Researcher: The target is a carrier domain-containing protein from Betaproteobacteria, and the binder is a 93-residue minibinder.

Target sequence: MNSDGKLKLRKFLKEALEKHGDQGELNDSESLFVSGRLDSFSMMQLVMQLEEAFGLDFSTVDFDVSLIDSLDEIAAFVDANASS

Starting binder: SPEKRRLLKRLEELAEEMKAARPGEYFAVVLQVAEVVRDLEHGGFVSKETDLEVFLMVITIWRLAKRGASDEILSERHQEFLEFVEEIIRDLQ

This is the structural model for those sequences.
Amino acid sequence: MNSDGKLKLRKFLKEALEKHGDQGELNDSESLFVSGRLDSFSMMQLVMQLEEAFGLDFSTVDFDVSLIDSLDEIAAFVDANASS
Amino acid sequence: SPEKRRLLKRLEELAEEMKAARPGEYFAVVLQVAEVVRDLEHGGFVSKETDLEVFLMVITIWRLAKRGASDEILSERHQEFLEFVEEIIRDLQ
Repeated sequence: MNSDGKLKLRKFLKEALEKHGDQGELNDSESLFVSGRLDSFSMMQLVMQLEEAFGLDFSTVDFDVSLIDSLDEIAAFVDANASS
Repeated sequence: SPEKRRLLKRLEELAEEMKAARPGEYFAVVLQVAEVVRDLEHGGFVSKETDLEVFLMVITIWRLAKRGASDEILSERHQEFLEFVEEIIRDLQ
């Protein structure tokens, strides 16, 4: 919900899509990983960036990719798991 | 195909770098391996399941290093990953 954090997340996701030749619009609720718009390398980089930027800890379990499969779901995950 | 041969050569080079790496160097090397395996999967030379396994093993190494795991623990996971990479190389030849 921090607008600066959402802007950074949107920028990262747009850049990842462009690297795959995907010039389509980034809709906040649209599937990114299950749909195949983004690949495993992009998801790996996202996990690392979320941990660094928001202090999240993804180490507890293999998280289900369907739980972070859109901008809205990623933002909700961050809100649920970020300190403060 | 020329693309497969180029990527396989790069993967072989990275496997040698993995063997020579010290624990402080592991993540940088395995990240490059993950990128090459992603390219191999995109070309259809490696399965999506193999690519996912590489992703999970690299994330594990990154997480352990970030948390200050001992060199012994890091080396054990690194060796496991090297063995997996060597299997991929054999399957591509």

What is the site like?

Modeller: It is largely helical. The target's Phe41, Met43, Met44, Val47 and Met48 form a hydrophobic patch, accompanied by loops and acidic residues such as Asp39, Glu51 and Asp57. Binder helices 2 and 3 lie against it. All structures and binding effects here are computational predictions, not laboratory measurements.

Researcher: With the start as the working design, what does Trp62Tyr in helix 3 do?

Modeller: The predicted effect is neutral, so it is not kept. Both rings rest against the target's Met48 and Glu51, and tyrosine adds a hydrogen bond to Glu51. Losses elsewhere, including binder Lys66's salt bridge to target Glu52, may offset that.

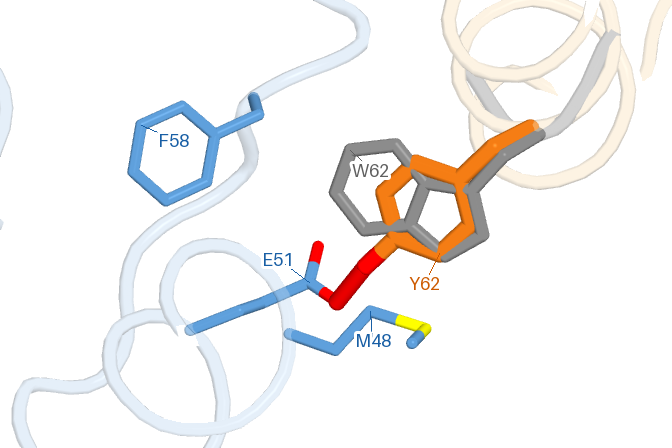
Trp62Tyr, with the old binder overlaid on the new pose, shows the old side chain in gray, the new in orange and target Met48, Glu51 and Phe58 in blue. Here and below, any dashes link polar atoms that lie close in one sampled model; a bond that most other predictions lack is treated as absent in the text.

Researcher: And Phe27Met+Lys66Tyr?

Modeller: This mutant is also predicted to be neutral and is set aside. In helix 2, methionine only grazes target Met48, where phenylalanine packed. In helix 3, tyrosine gives up the salt bridge to target Glu52. Neither original contact seems essential here.

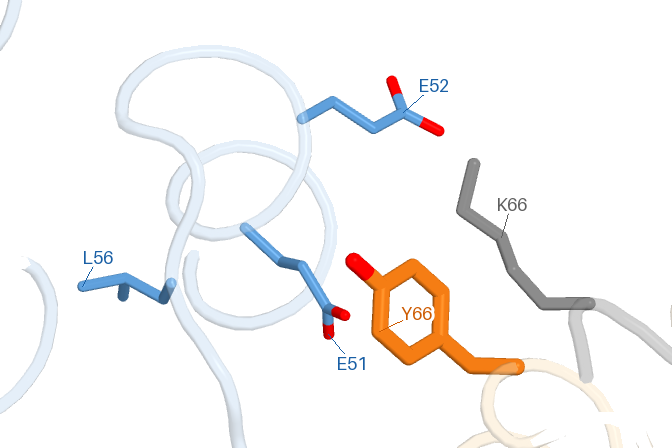
Lys66Tyr is shown with target Glu51, Glu52 and Leu56.

Researcher: What about Phe55Trp in helix 3?

Modeller: Its predicted effect is negative. Phenylalanine sits against target Met43 and Met44, whereas with tryptophan the binder cannot be placed reliably. The larger ring may not fit there.

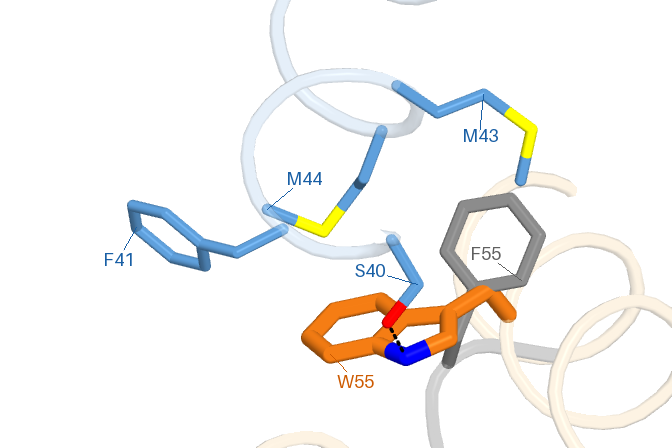
Phe55Trp appears with target Ser40, Phe41, Met43 and Met44.

Researcher: How does Arg38Tyr+Arg63Gln fare?

Modeller: The prediction is negative. Binder Arg38, in helix 2, touched target Phe41 and paired with the charge of Asp39, while binder Arg63, in helix 3, met target Ser59. The mutant has no dependable pose, and neither edit can be blamed alone.

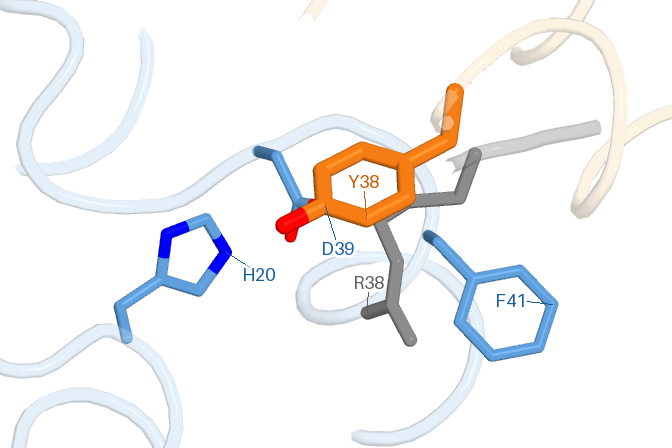
Arg38Tyr is drawn with target His20, Asp39 and Phe41.

Researcher: And Phe27Tyr+Glu35Leu, both in helix 2?

Modeller: Again the predicted effect is negative. The phenylalanine lay against target Met48 and the glutamate against target Phe41. The new arrangement is too uncertain for contacts to explain the result.

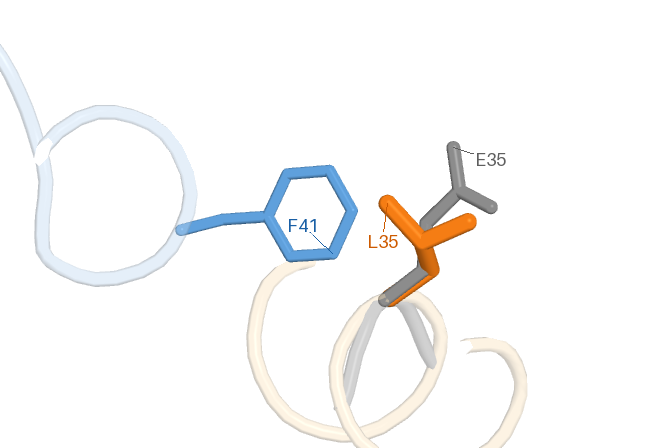
Glu35Leu is overlaid on the earlier pose beside target Phe41.

Researcher: What comes of Leu52Gln+Ile59Phe in helix 3?

Modeller: The predicted effect is positive, and this becomes the working design. Leucine had no stable contact, but glutamine hydrogen-bonds to the backbone of target Phe33 and Val34, a natural role for an amide beside a loop. Phenylalanine keeps isoleucine's contacts with target Met44 and Val47 and exchanges Met48 for the aromatic Phe58 and Phe63. The binder shifts, losing salt bridges to target Asp39, Glu52 and Asp57. Either edit, or both, could account for the gain.

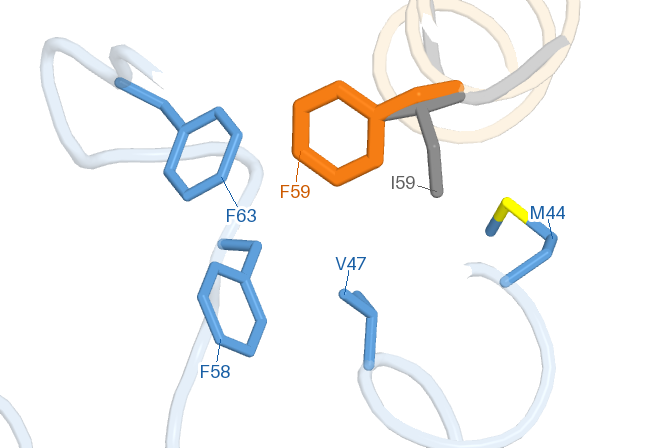
Ile59Phe, with the old binder overlaid on the new pose, appears among target Met44, Val47, Phe58 and Phe63.

Researcher: What does Glu35Ile+Trp62Phe do to that design?

Modeller: It has a strongly negative predicted effect. Binder Glu35 touched target Phe41, and Trp62 now spanned target Met44, Val47, Met48, Glu51 and Phe58. No trustworthy pose emerges. Phenylalanine is smaller than tryptophan and cannot donate a hydrogen bond, but the branched isoleucine could also be responsible.

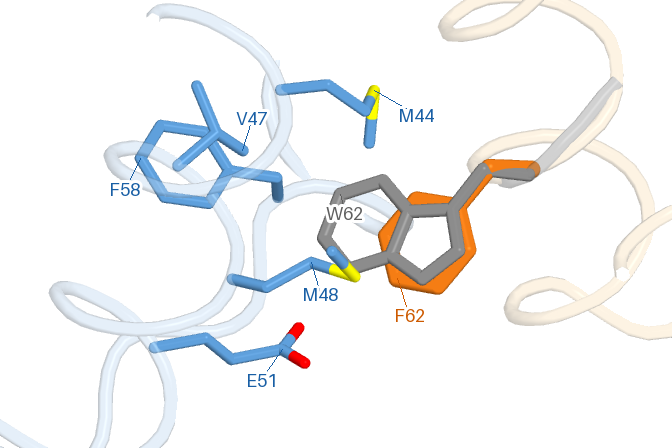
Trp62Phe is overlaid on the earlier pose with target Met44, Val47, Met48, Glu51 and Phe58.

Researcher: And Trp62Tyr+Arg67Ala in helix 3?

Modeller: This pair is positive in the prediction, and both edits join the working design. Tyrosine covers less of the patch but hydrogen-bonds to target Glu51. Alanine drops arginine's hydrogen bond to the backbone of target Ser59, while binder Lys66 gains a salt bridge to target Asp57. Trp62Tyr alone was neutral earlier, so the benefit may depend on Arg67Ala or the shifted pose.

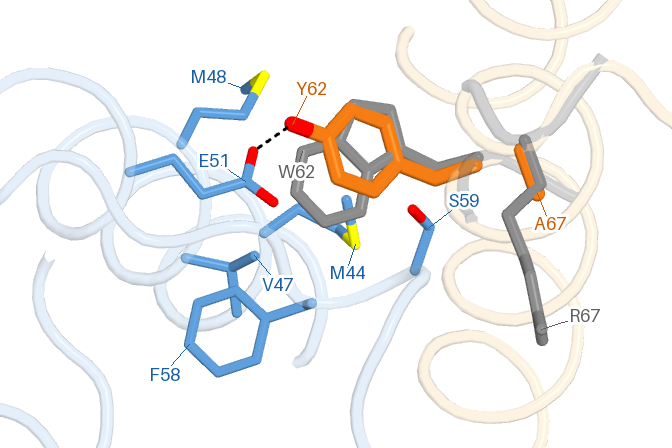
Trp62Tyr+Arg67Ala is shown with target Met44, Val47, Met48, Glu51, Phe58 and Ser59.

Researcher: How about Phe59Asn+Arg63Thr?

Modeller: The predicted effect is strongly negative. Binder Phe59 nestled among target Met44, Val47, Phe58 and Phe63, with binder Arg63 against target Phe58 and Ser59. The mutant cannot be positioned with confidence. A small polar asparagine probably suits that hydrophobic surface poorly, though threonine may contribute.

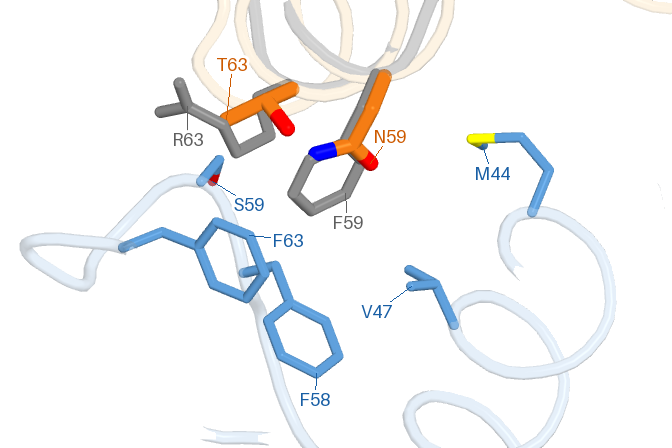
Phe59Asn+Arg63Thr is overlaid on the earlier pose with target Met44, Val47, Phe58, Ser59 and Phe63.

Researcher: What happens with Gln52Arg+Leu56Asp in helix 3?

Modeller: The prediction comes out negative. Arginine only brushes target Phe33 and Val34, losing glutamine's backbone hydrogen bonds, and the salt bridge to target Asp57 goes too. Binder position 56 has no stable contact before or after, although aspartate could weaken the helix.

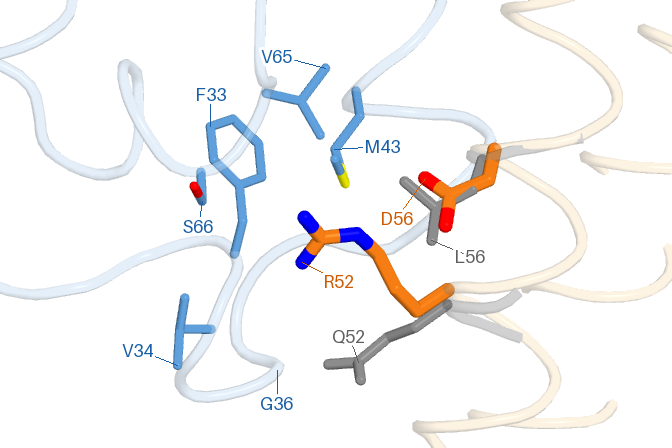
Gln52Arg+Leu56Asp appears with target Phe33, Val34, Gly36, Met43, Val65 and Ser66.

Researcher: And Gln52Ser+Val54Gln, in the same helix?

Modeller: Its predicted effect is negative too. Serine seems too short to reach the target loop that glutamine held, and binder position 54 only skims target Ser40 either way. Binder Asp51 also loses its hydrogen bond to that serine's backbone. Contacts gained elsewhere apparently do not compensate.

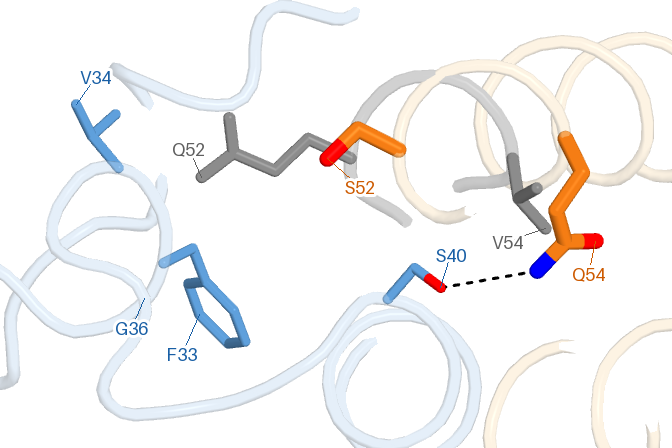
Gln52Ser+Val54Gln is drawn with target Phe33, Val34, Gly36 and Ser40.

Researcher: What does Arg38Gly in helix 2 do?

Modeller: It has a positive predicted effect and enters the working design. Arginine hydrogen-bonded to target His20 and lay against Asp39 and Phe41, whereas glycine makes hardly any contact. However, the backbone of binder Ala34 now hydrogen-bonds to target Ser40. Removing bulk may let the helix settle closer, outweighing glycine's usual cost to helix stability.

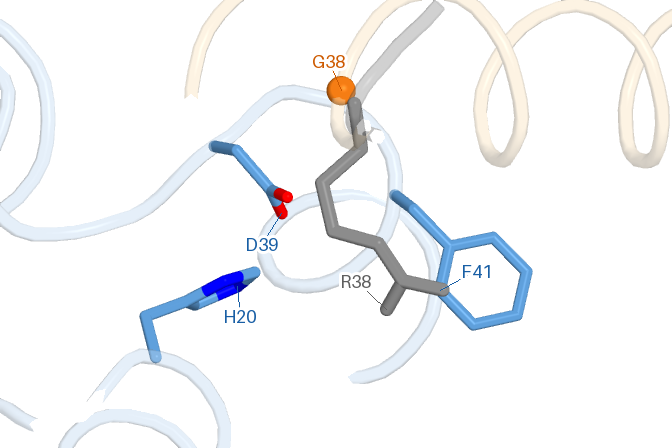
Arg38Gly is shown with target His20, Asp39 and Phe41.

Researcher: And Glu41Tyr, a turn further along?

Modeller: The predicted effect is positive, so the working design takes this edit too. Glutamate had no lasting contact. Tyrosine lies against target Gly36 and Asp39 and hydrogen-bonds to the Gly36 backbone. Removing a negative charge near that aspartate may also help. Elsewhere, binder Glu35 gains a salt bridge to target Lys19, and binder Asp39 a hydrogen bond to target His20.

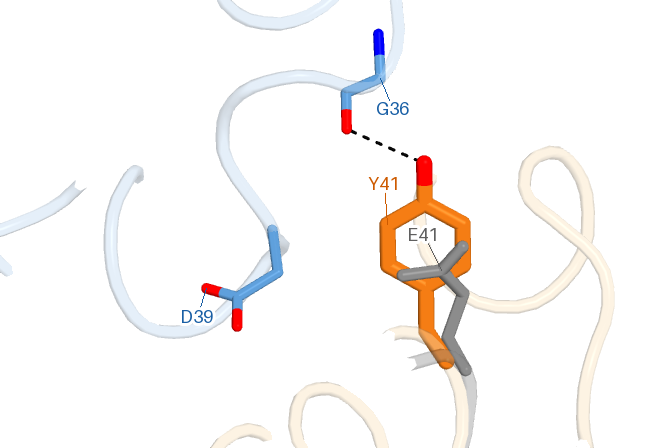
Glu41Tyr appears beside target Gly36 and Asp39.

Researcher: How does His42Ile+Val58Trp fare?

Modeller: The prediction is strongly negative. In helix 2, histidine hydrogen-bonded to target His20 and Asp39, while isoleucine merely touches His20. In helix 3, tryptophan extends valine's contact with target Met44 to Val47 and Met48. Yet binder Ala34 and Glu35 lose their bonds to target Ser40 and Lys19. Lost polar contacts, crowding or both could be the cause.

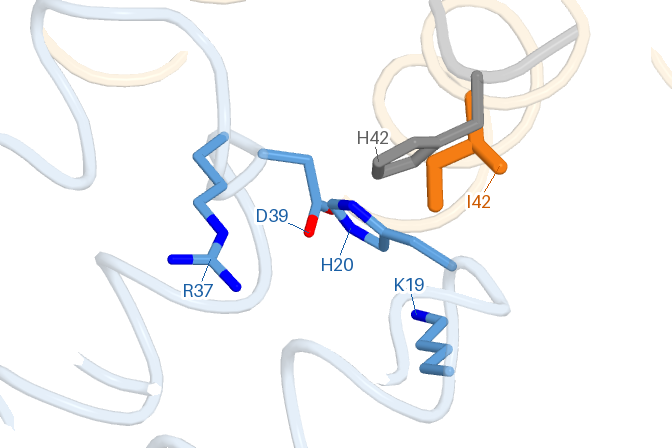
His42Ile is drawn with target Lys19, His20, Arg37 and Asp39.

Researcher: What about Glu35Tyr?

Modeller: Its predicted effect is neutral, and the working design keeps glutamate. Tyrosine still rests on target Phe41 but forfeits the salt bridge to Lys19, suggesting that this charge pair is dispensable.

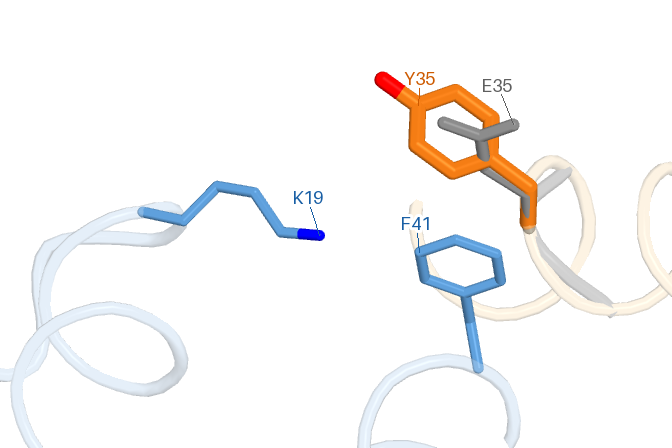
Glu35Tyr is shown with target Lys19 and Phe41.

Researcher: And Glu12Gln+Tyr62His?

Modeller: The prediction is essentially unchanged, so neither is kept. Binder position 12, in helix 1, has no stable target contact either way. Histidine loses tyrosine's packing with target Val47 and Met48 but retains Met44 and the hydrogen bond to Glu51, which may be enough.

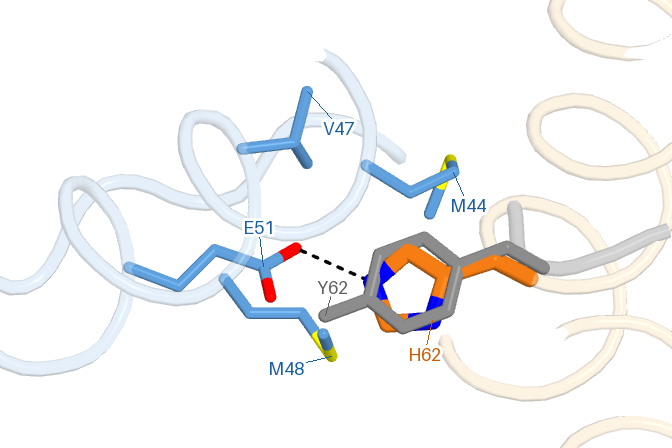
Tyr62His appears with target Met44, Val47, Met48 and Glu51.

Researcher: What does Phe59Leu do?

Modeller: The predicted effect is neutral, and phenylalanine stays. Leucine loses target Phe58 but still meets Met44, Val47 and Phe63, so hydrophobic bulk seems to matter more than aromaticity.

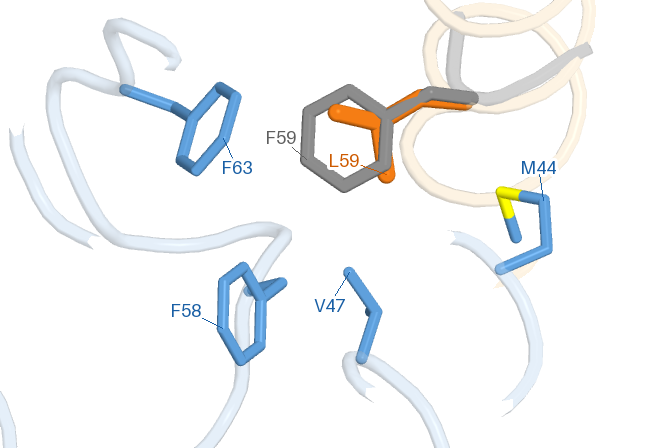
Phe59Leu is drawn with target Met44, Val47, Phe58 and Phe63.

Researcher: Which design ranks best overall?

Modeller: The one carrying Arg38Gly+Glu41Tyr+Leu52Gln+Ile59Phe+Trp62Tyr+Arg67Ala. Against the start, the predicted effect is strongly positive, and the interface is modelled with confidence.

Its sequence: SPEKRRLLKRLEELAEEMKAARPGEYFAVVLQVAEVVGDLYHGGFVSKETDQEVFLMVFTIYRLAKAGASDEILSERHQEFLEFVEEIIRDLQ

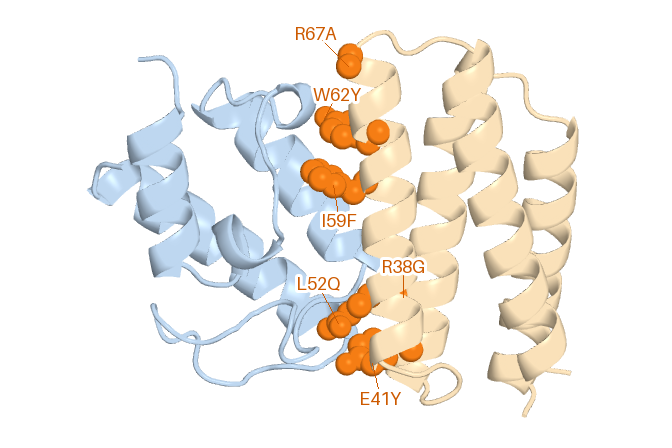
The whole final complex shows the target in pale blue and the binder in pale orange, with side chains that differ from the start as orange spheres.

Researcher: What does this target want from a binder?

Modeller: The predictions favor a hydrophobic center, with binder Phe27, Leu31, Phe55, Val58 and Phe59 covering the patch around target Met44. Leucine also serves at 59. Binder position 62 appears to suit a ring that can donate a hydrogen bond, as tyrosine and histidine do to target Glu51.

Around that center they favor hydrogen bonds: binder Gln52 and Tyr41 to the target's loop backbone, binder Asp51 and the Ala34 backbone to target Ser40, and binder His42 to target His20 and Asp39. Glycine is preferred to arginine at binder position 38, and several salt bridges look expendable.

They disfavor tryptophan at binder position 55. On the less certain evidence of paired edits, they also argue against a small polar residue at 59, arginine or serine at 52, leucine or isoleucine at 35, phenylalanine at 62, and removing the hydrogen bonds at 42 while enlarging 58.